The target was a DUF433 domain-containing protein from the Bacteroidota/Chlorobiota group of bacteria. The sequence used here may represent a single domain of that protein.

Target sequence: MPNVNFTGFNRIVADPEYCDGQPRIEGTRITVGAILSYLAGGMNVEQIVQAYPKLSSGDVYEAIAFAAAHFRDRYLPLKLTPAAA

The starting binder was a helical minibinder of 69 residues: SKEEIAELEEIIRALSALIAIVERSIASMEAEGKEEYVGTIAAYKRLVRVLKGERAKAKKELREKRAAQ

In silico complex, binder last:
Amino acid sequence: MPNVNFTGFNRIVADPEYCDGQPRIEGTRITVGAILSYLAGGMNVEQIVQAYPKLSSGDVYEAIAFAAAHFRDRYLPLKLTPAAA
Amino acid sequence: SKEEIAELEEIIRALSALIAIVERSIASMEAEGKEEYVGTIAAYKRLVRVLKGERAKAKKELREKRAAQ
């Protein structure tokens, strides 16, 4: 099964048959959307890394940067956002 | 070091960009006023709070690294 890397985001991959094709941290089942949900739940970077030892602080910051690149317009890739109404 | 400063600058830039986008989304949802947005608005406001905290920490580290150079 092919993983698709995103230009400029070496730690983020997507696979159409895994995690519904959602971008995730390579080597984990933890998606960018999940990381943003953890932050929205009130966890800081240190708490996230302690709770999910496969993540580094760099992974969390890369997920933030990835989300900022995708949030350029009306697309909100967060699982916290209702489907477009 | 110079590499650490560059990393902190990138982190601050990414946090600032995401904060701006989420804040604009909150404002848009509040302007529409739909009941279905209430939970999402609250979650987005918490996200902004956490992101601003991380940005403040990164800015403090950047000032300290620059002062040490």

The site on the target was largely nonpolar. Its helices supplied Leu36, Leu39, Ala40, Gly41 and Val45 from one stretch of the chain, and Tyr61, Ile64, Ala65, Ala67, Ala68, Phe71 and Arg72 from another. Loops added Gly42, Met43, Asn44, Leu78 and Leu80.

Every structure and outcome described here came from prediction, and nothing was measured in the laboratory. Each design was compared with the current lead, meaning the best sequence up to that point. The first lead was the starting binder, which could not be placed on the target with confidence.

## Design 1: Y44K

The replacement Y44K, in the binder's second helix, was inferior to the starting sequence by the score. It exchanged an aromatic ring for a flexible, positively charged chain. Neither version had a reliable position on the target, so no contact could account for the difference.

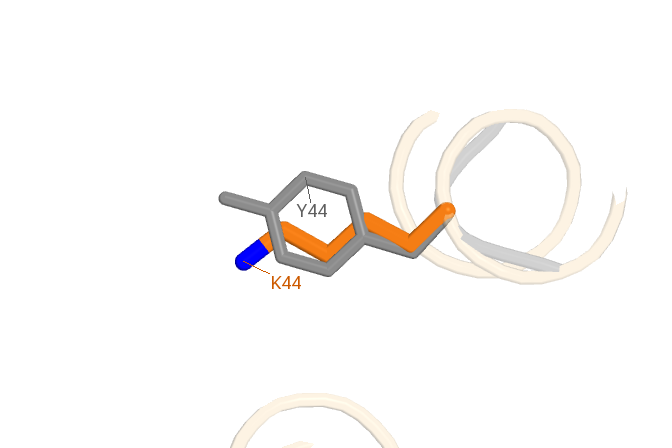
Y44K is shown with the old binder laid onto the new pose, the old side chain gray and the new one orange; target residues, blue in these close-ups, were too distant to be drawn here. Throughout, dashed lines are the polar contacts of just the one model drawn; the discussion ignores those that don't recur across predictions.

## Design 2: S25A

With S25A, in the first helix, the design was inferior to the current lead by the score. Alanine generally favors a helix more than serine does, but that tendency brought no advantage here. The binder's placement remained uncertain, and Ser25 was kept.

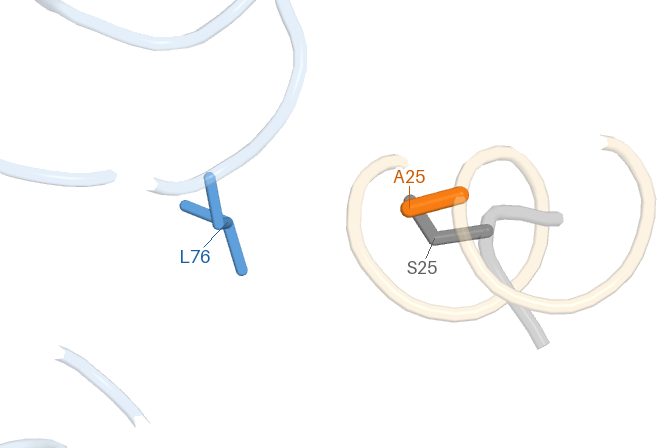
The S25A replacement is shown with target Leu76.

## Design 3: Y44I

By the score, Y44I was inferior to the starting binder. Isoleucine kept position 44 hydrophobic while giving up the ring and hydroxyl of tyrosine. There was again no dependable model of the complex from which to draw an explanation.

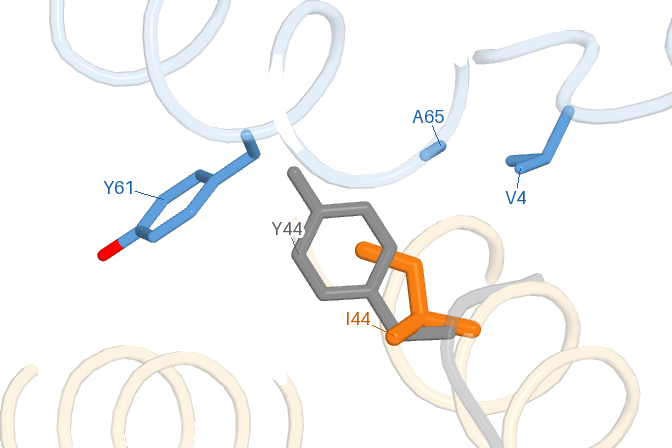
Y44I appears with target Val4, Tyr61 and Ala65, with the old binder laid onto the new pose.

## Design 4: L18Q

The first-helix replacement L18Q proved inferior by the score. It put a polar amide where a nonpolar leucine had been. With neither sequence confidently docked, the cause could not be traced to the interface, and the starting binder remained the current lead.

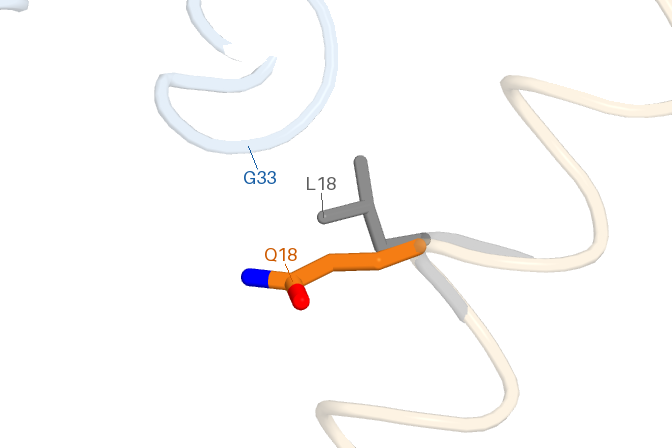
L18Q appears with target Gly33, with the old binder superimposed on the new pose.

## Design 5: R46T

The replacement R46T, in the second helix, gave a design far superior by the score. With arginine at this position, the binder had lacked a well-defined place on the target. With threonine it gained one, in which binder Thr46 rested against target Ala40.

An alanine offers a small nonpolar surface and no charge to complement an arginine. A plausible inference was that the long, charged side chain had hindered a close approach, whereas the compact threonine let the helix settle against the target. This design became the current lead, and R46T was carried forward.

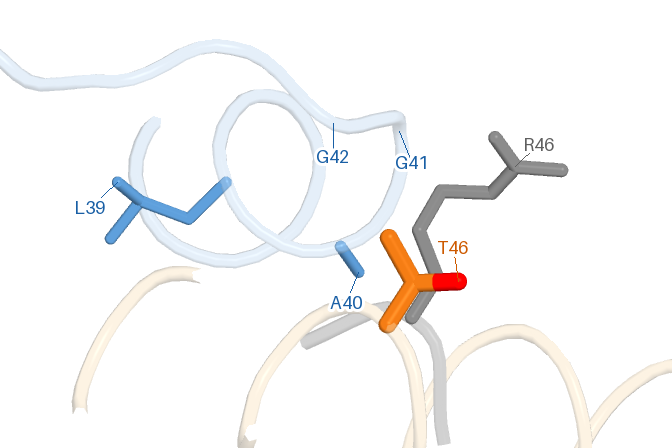
R46T is shown with target Leu39, Ala40, Gly41 and Gly42.

## Design 6: Y44K

Made this time on the R46T background, Y44K was far inferior to the current lead by the score. Binder Tyr44 had lain against target Leu80, whereas the lysine met target Leu76 and Leu78. Farther along the second helix, binder Val50 lost its contact with target Asn44.

The methylene groups of lysine can pack against leucines, but they do not reproduce the broad face of an aromatic ring. The new contacts apparently did not make up for those lost, and Tyr44 stayed.

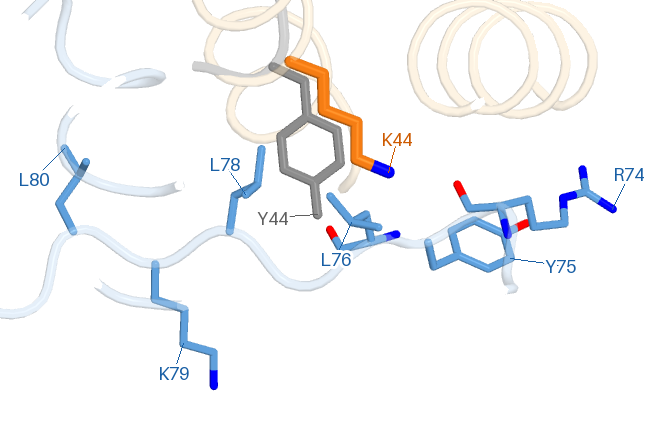
Y44K is shown beside target Arg74, Tyr75, Leu76, Leu78, Lys79 and Leu80.

## Design 7: I11L

The score placed I11L, in the first helix, as much inferior to the current lead. Both isoleucine and leucine touched target Tyr61, so the differences in contact lay elsewhere. Binder Leu18 lost target Ile64, binder Val50 lost target Asn44, and binder Ile21 gave up target Ala68 while gaining target Leu76.

Isoleucine and leucine are isomers that branch at different carbons. That difference in shape may have shifted the way the binder sat, disturbing contacts several turns away. Ile11 was retained.

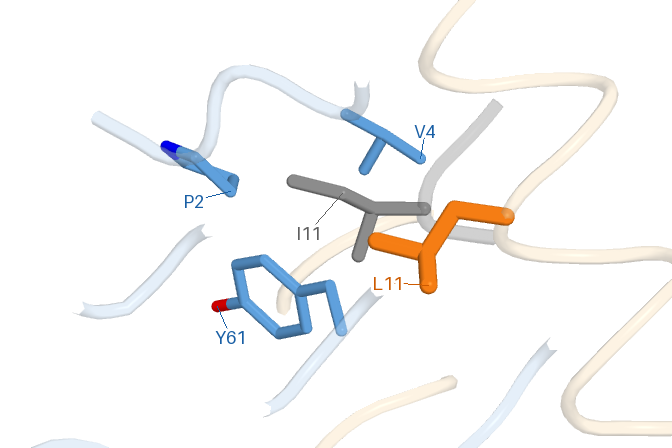
I11L is shown with target Pro2, Val4 and Tyr61.

## Design 8: Y37K

The design bearing Y37K, in the second helix, was superior by the score. Neither the tyrosine nor the lysine made a persistent contact with the target, so the contacts did not explain the gain. Lysine is well suited to a solvent-facing position in a helix and may have favored the binder's own fold, though this was only a conjecture. The current lead became R46T+Y37K.

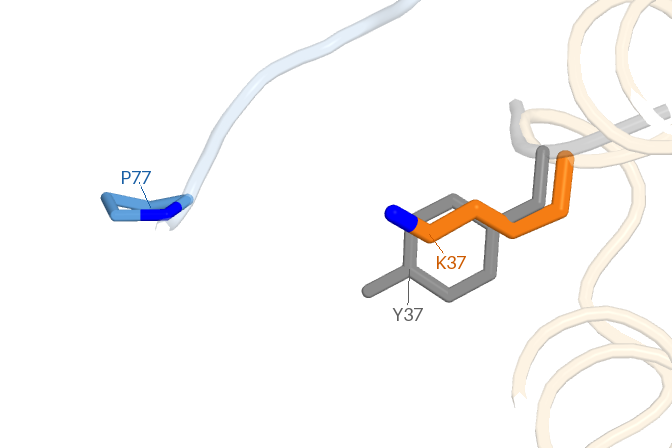
Y37K is shown with target Pro77.

## Design 9: L18A

Against the new lead, L18A was inferior by a wide margin in the score. Binder Leu18 had reached from the first helix to target Ile64, Ala67 and Ala68. With alanine in its place, the complex could no longer be predicted with confidence.

The short side chains of the target's alanines leave room for a larger nonpolar partner. Leucine appeared to fill that space, which a lone methyl group probably could not do. The replacement was discarded.

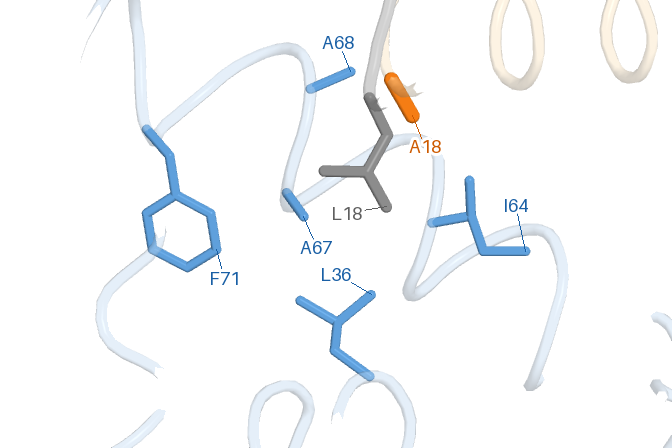
L18A is shown among target Leu36, Ile64, Ala67, Ala68 and Phe71.

## Design 10: Y44W

Y44W yielded a design far inferior to the current lead by the score. The tryptophan lay against target Leu76, and the contact that tyrosine had made with target Leu80 was gone. Aromatic character alone was evidently not enough at this position. The larger indole may have been unable to occupy the space that suited tyrosine.

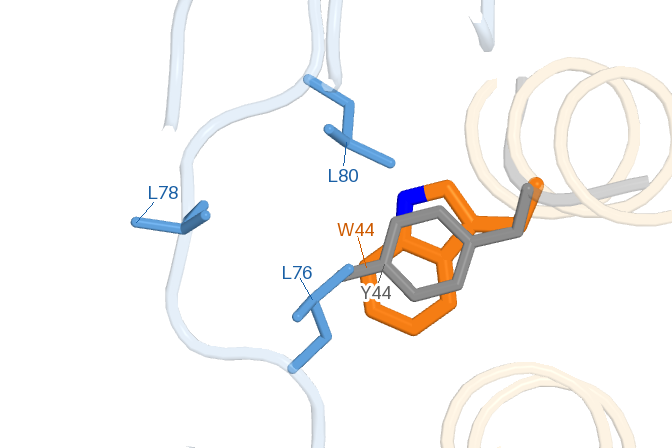
Y44W appears alongside target Leu76, Leu78 and Leu80.

## Design 11: Y44L

By the score, Y44L was also greatly inferior. The binder's new leucine contacted target Leu78 instead of Leu80. Pairing leucine with leucine is chemically reasonable, but here it did not substitute for the original contact.

In the confidently placed binders, lysine, tryptophan and leucine at position 44 had each found another target leucine while losing Leu80. This pattern suggested that the particular length and shape of tyrosine mattered more than general hydrophobicity. The current lead kept Tyr44.

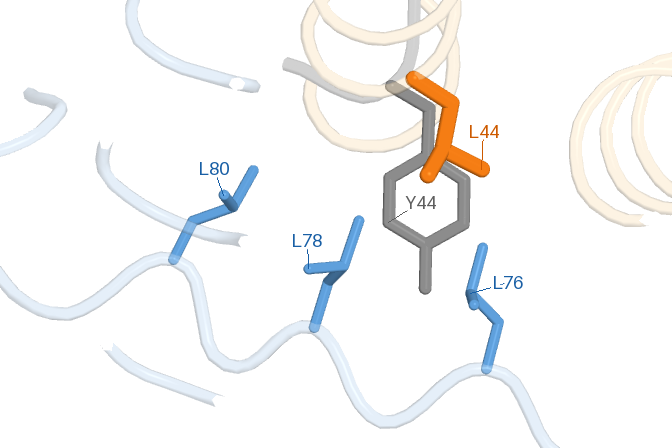
Y44L is shown with target Leu76, Leu78 and Leu80.

## Design 12: L51I

The second-helix replacement L51I was far inferior by the score. Binder Leu51 had been in contact with target Ile64, but isoleucine maintained no consistent contact with the target. Moving the branch closer to the backbone probably drew nonpolar bulk away from Ile64, and a β-branched residue is also somewhat less favorable in a helix. Leucine remained at this position.

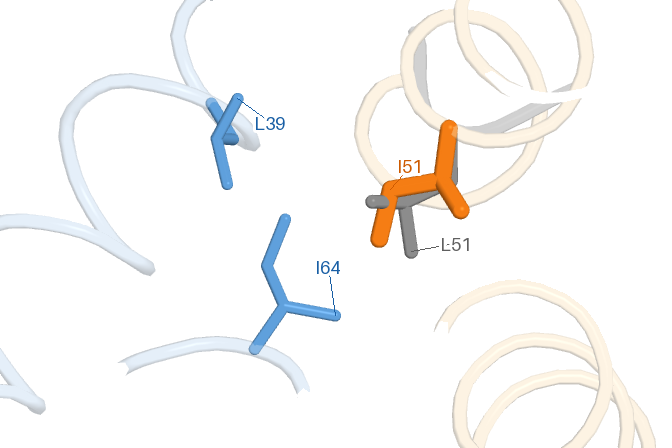
L51I is shown with target Leu39 and Ile64.

## Design 13: L15K

Introducing L15K into the first helix left the design much inferior to the current lead by the score. Binder Leu15 had joined Leu18 and Leu51 around target Ile64, whereas the lysine variant had no reliable binding geometry. Burying a charged amino group against an isoleucine removes its water without supplying a polar partner, a likely reason for the result. The lead was unchanged.

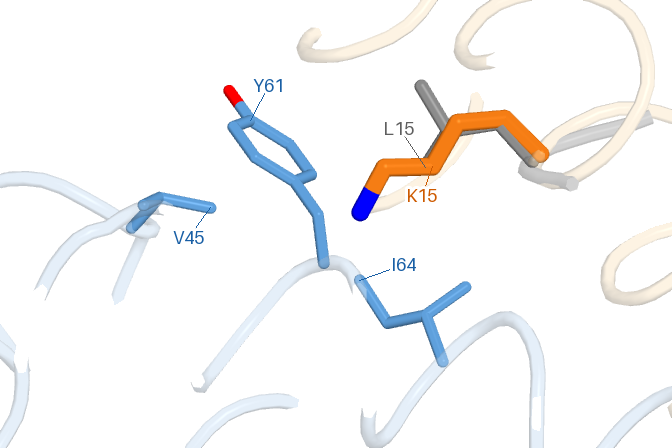
The L15K variant, laid onto the earlier design's pose, is shown with target Val45, Tyr61 and Ile64.

## Design 14: L18Y

L18Y was far inferior by the score. Where binder Leu18 had fitted against target Ile64, Ala67 and Ala68, tyrosine left the position of the whole binder in doubt. Its rigid ring may have been too large for the space, and its hydroxyl poorly matched to the nonpolar surroundings.

Smaller alanine, polar glutamine and larger tyrosine had now all fared worse than leucine. Position 18 therefore seemed to call for a nonpolar side chain of intermediate size, and Leu18 was kept.

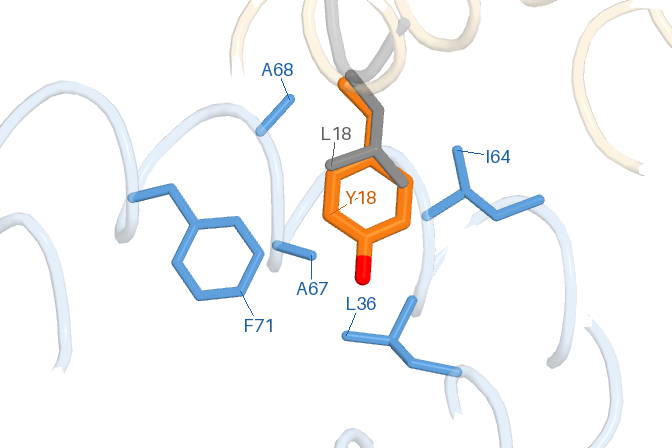
The L18Y variant, laid onto the earlier design's pose, appears with target Leu36, Ile64, Ala67, Ala68 and Phe71.

## Design 15: E54R

The charge reversal E54R, in the second helix, was greatly inferior to the current lead by the score. Binder Glu54 had formed hydrogen bonds to target Tyr61 and to the backbone of target Val45, and had also packed against that valine. With arginine, no confident arrangement of the complex emerged.

A carboxylate can accept hydrogen bonds from a backbone amide and a tyrosine hydroxyl. The arginine side chain is longer and acts as a donor, so it probably could not take over this role. The replacement was not adopted.

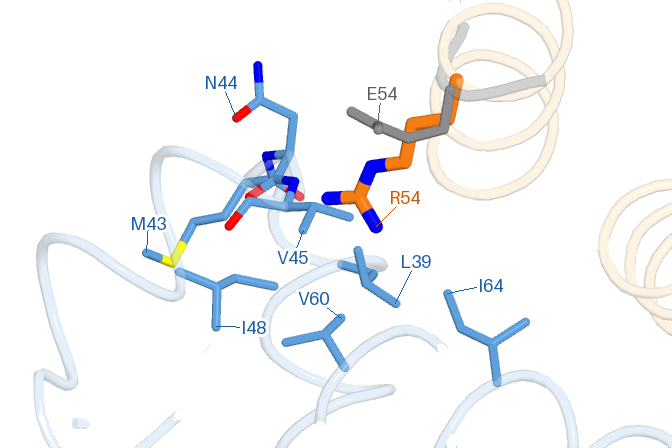
The E54R variant, laid onto the earlier design's pose, is shown with target Leu39, Met43, Asn44, Val45, Ile48, Val60 and Ile64.

## Design 16: E54S

With E54S, the design was far inferior by the score. In place of the defined contacts between binder Glu54 and target Val45 and Tyr61, there was only an uncertain placement. Serine can form hydrogen bonds, but it was presumably too short to reach the same partners. Taken with E54R, this implied a need for both the reach and the accepting group of glutamate, and Glu54 stayed.

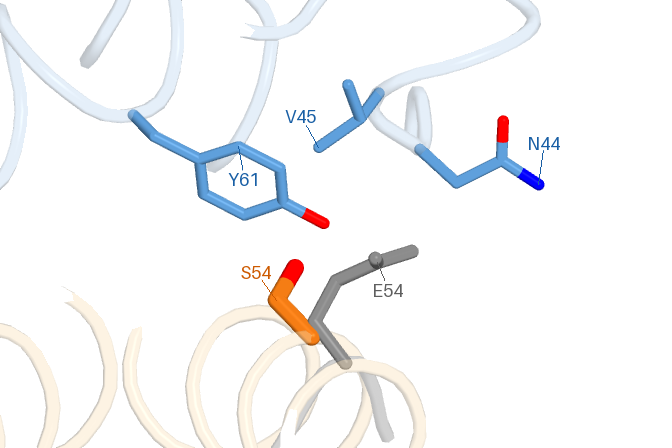
E54S is shown with target Asn44, Val45 and Tyr61.

## The final design

The best design overall was R46T+Y37K. It was far superior to the starting binder by the score, and its interface was predicted with confidence.

Final sequence: SKEEIAELEEIIRALSALIAIVERSIASMEAEGKEEKVGTIAAYKTLVRVLKGERAKAKKELREKRAAQ

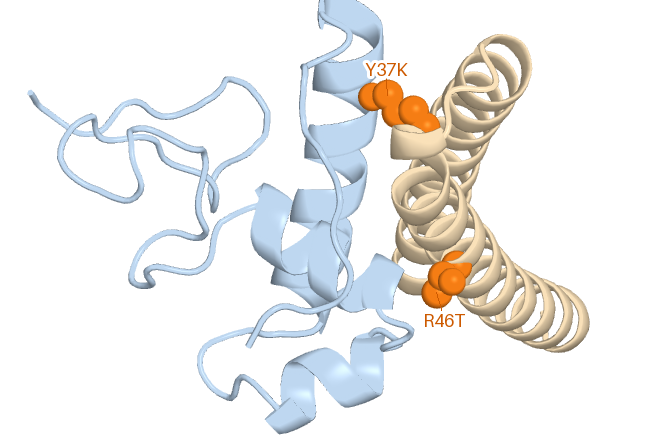
The whole final complex is shown with the target in pale blue, the binder in pale orange and the side chains that differ from the start as orange spheres.

The predictions favored a binder that presented a closely fitted nonpolar face across two helices. At its center, binder Leu15, Leu18 and Leu51 gathered around target Ile64, with Leu18 also covering target Ala67 and Ala68. Along the first helix, binder Ile11 met target Tyr61, Ala14 met target Ala65, and Ile21 met target Ala68 and Arg72. Along the second, binder Leu47 lay against target Leu39 and Ala40, and Val50 against target Gly42 and Asn44. Binder positions 14, 21, 47 and 50 were never varied, so their preferences remained untested.

Around this center, the predictions favored a compact threonine at binder position 46 opposite target Ala40, a tyrosine at 44 reaching target Leu80, and a glutamate at 54 hydrogen-bonded to target Tyr61 and the Val45 backbone. They also preferred lysine to tyrosine at position 37, although neither held a lasting contact with the target.

The choices to avoid, according to the same predictions, were arginine at binder position 46, lysine at 15, a smaller, larger or more polar residue at 18, and any of the tested substitutes for Tyr44 or Glu54. Even exchanging isoleucine and leucine at positions 11 and 51 was strongly disfavored, which suggested that predicted binding to this target depended on the shape of each side chain as well as its hydrophobicity.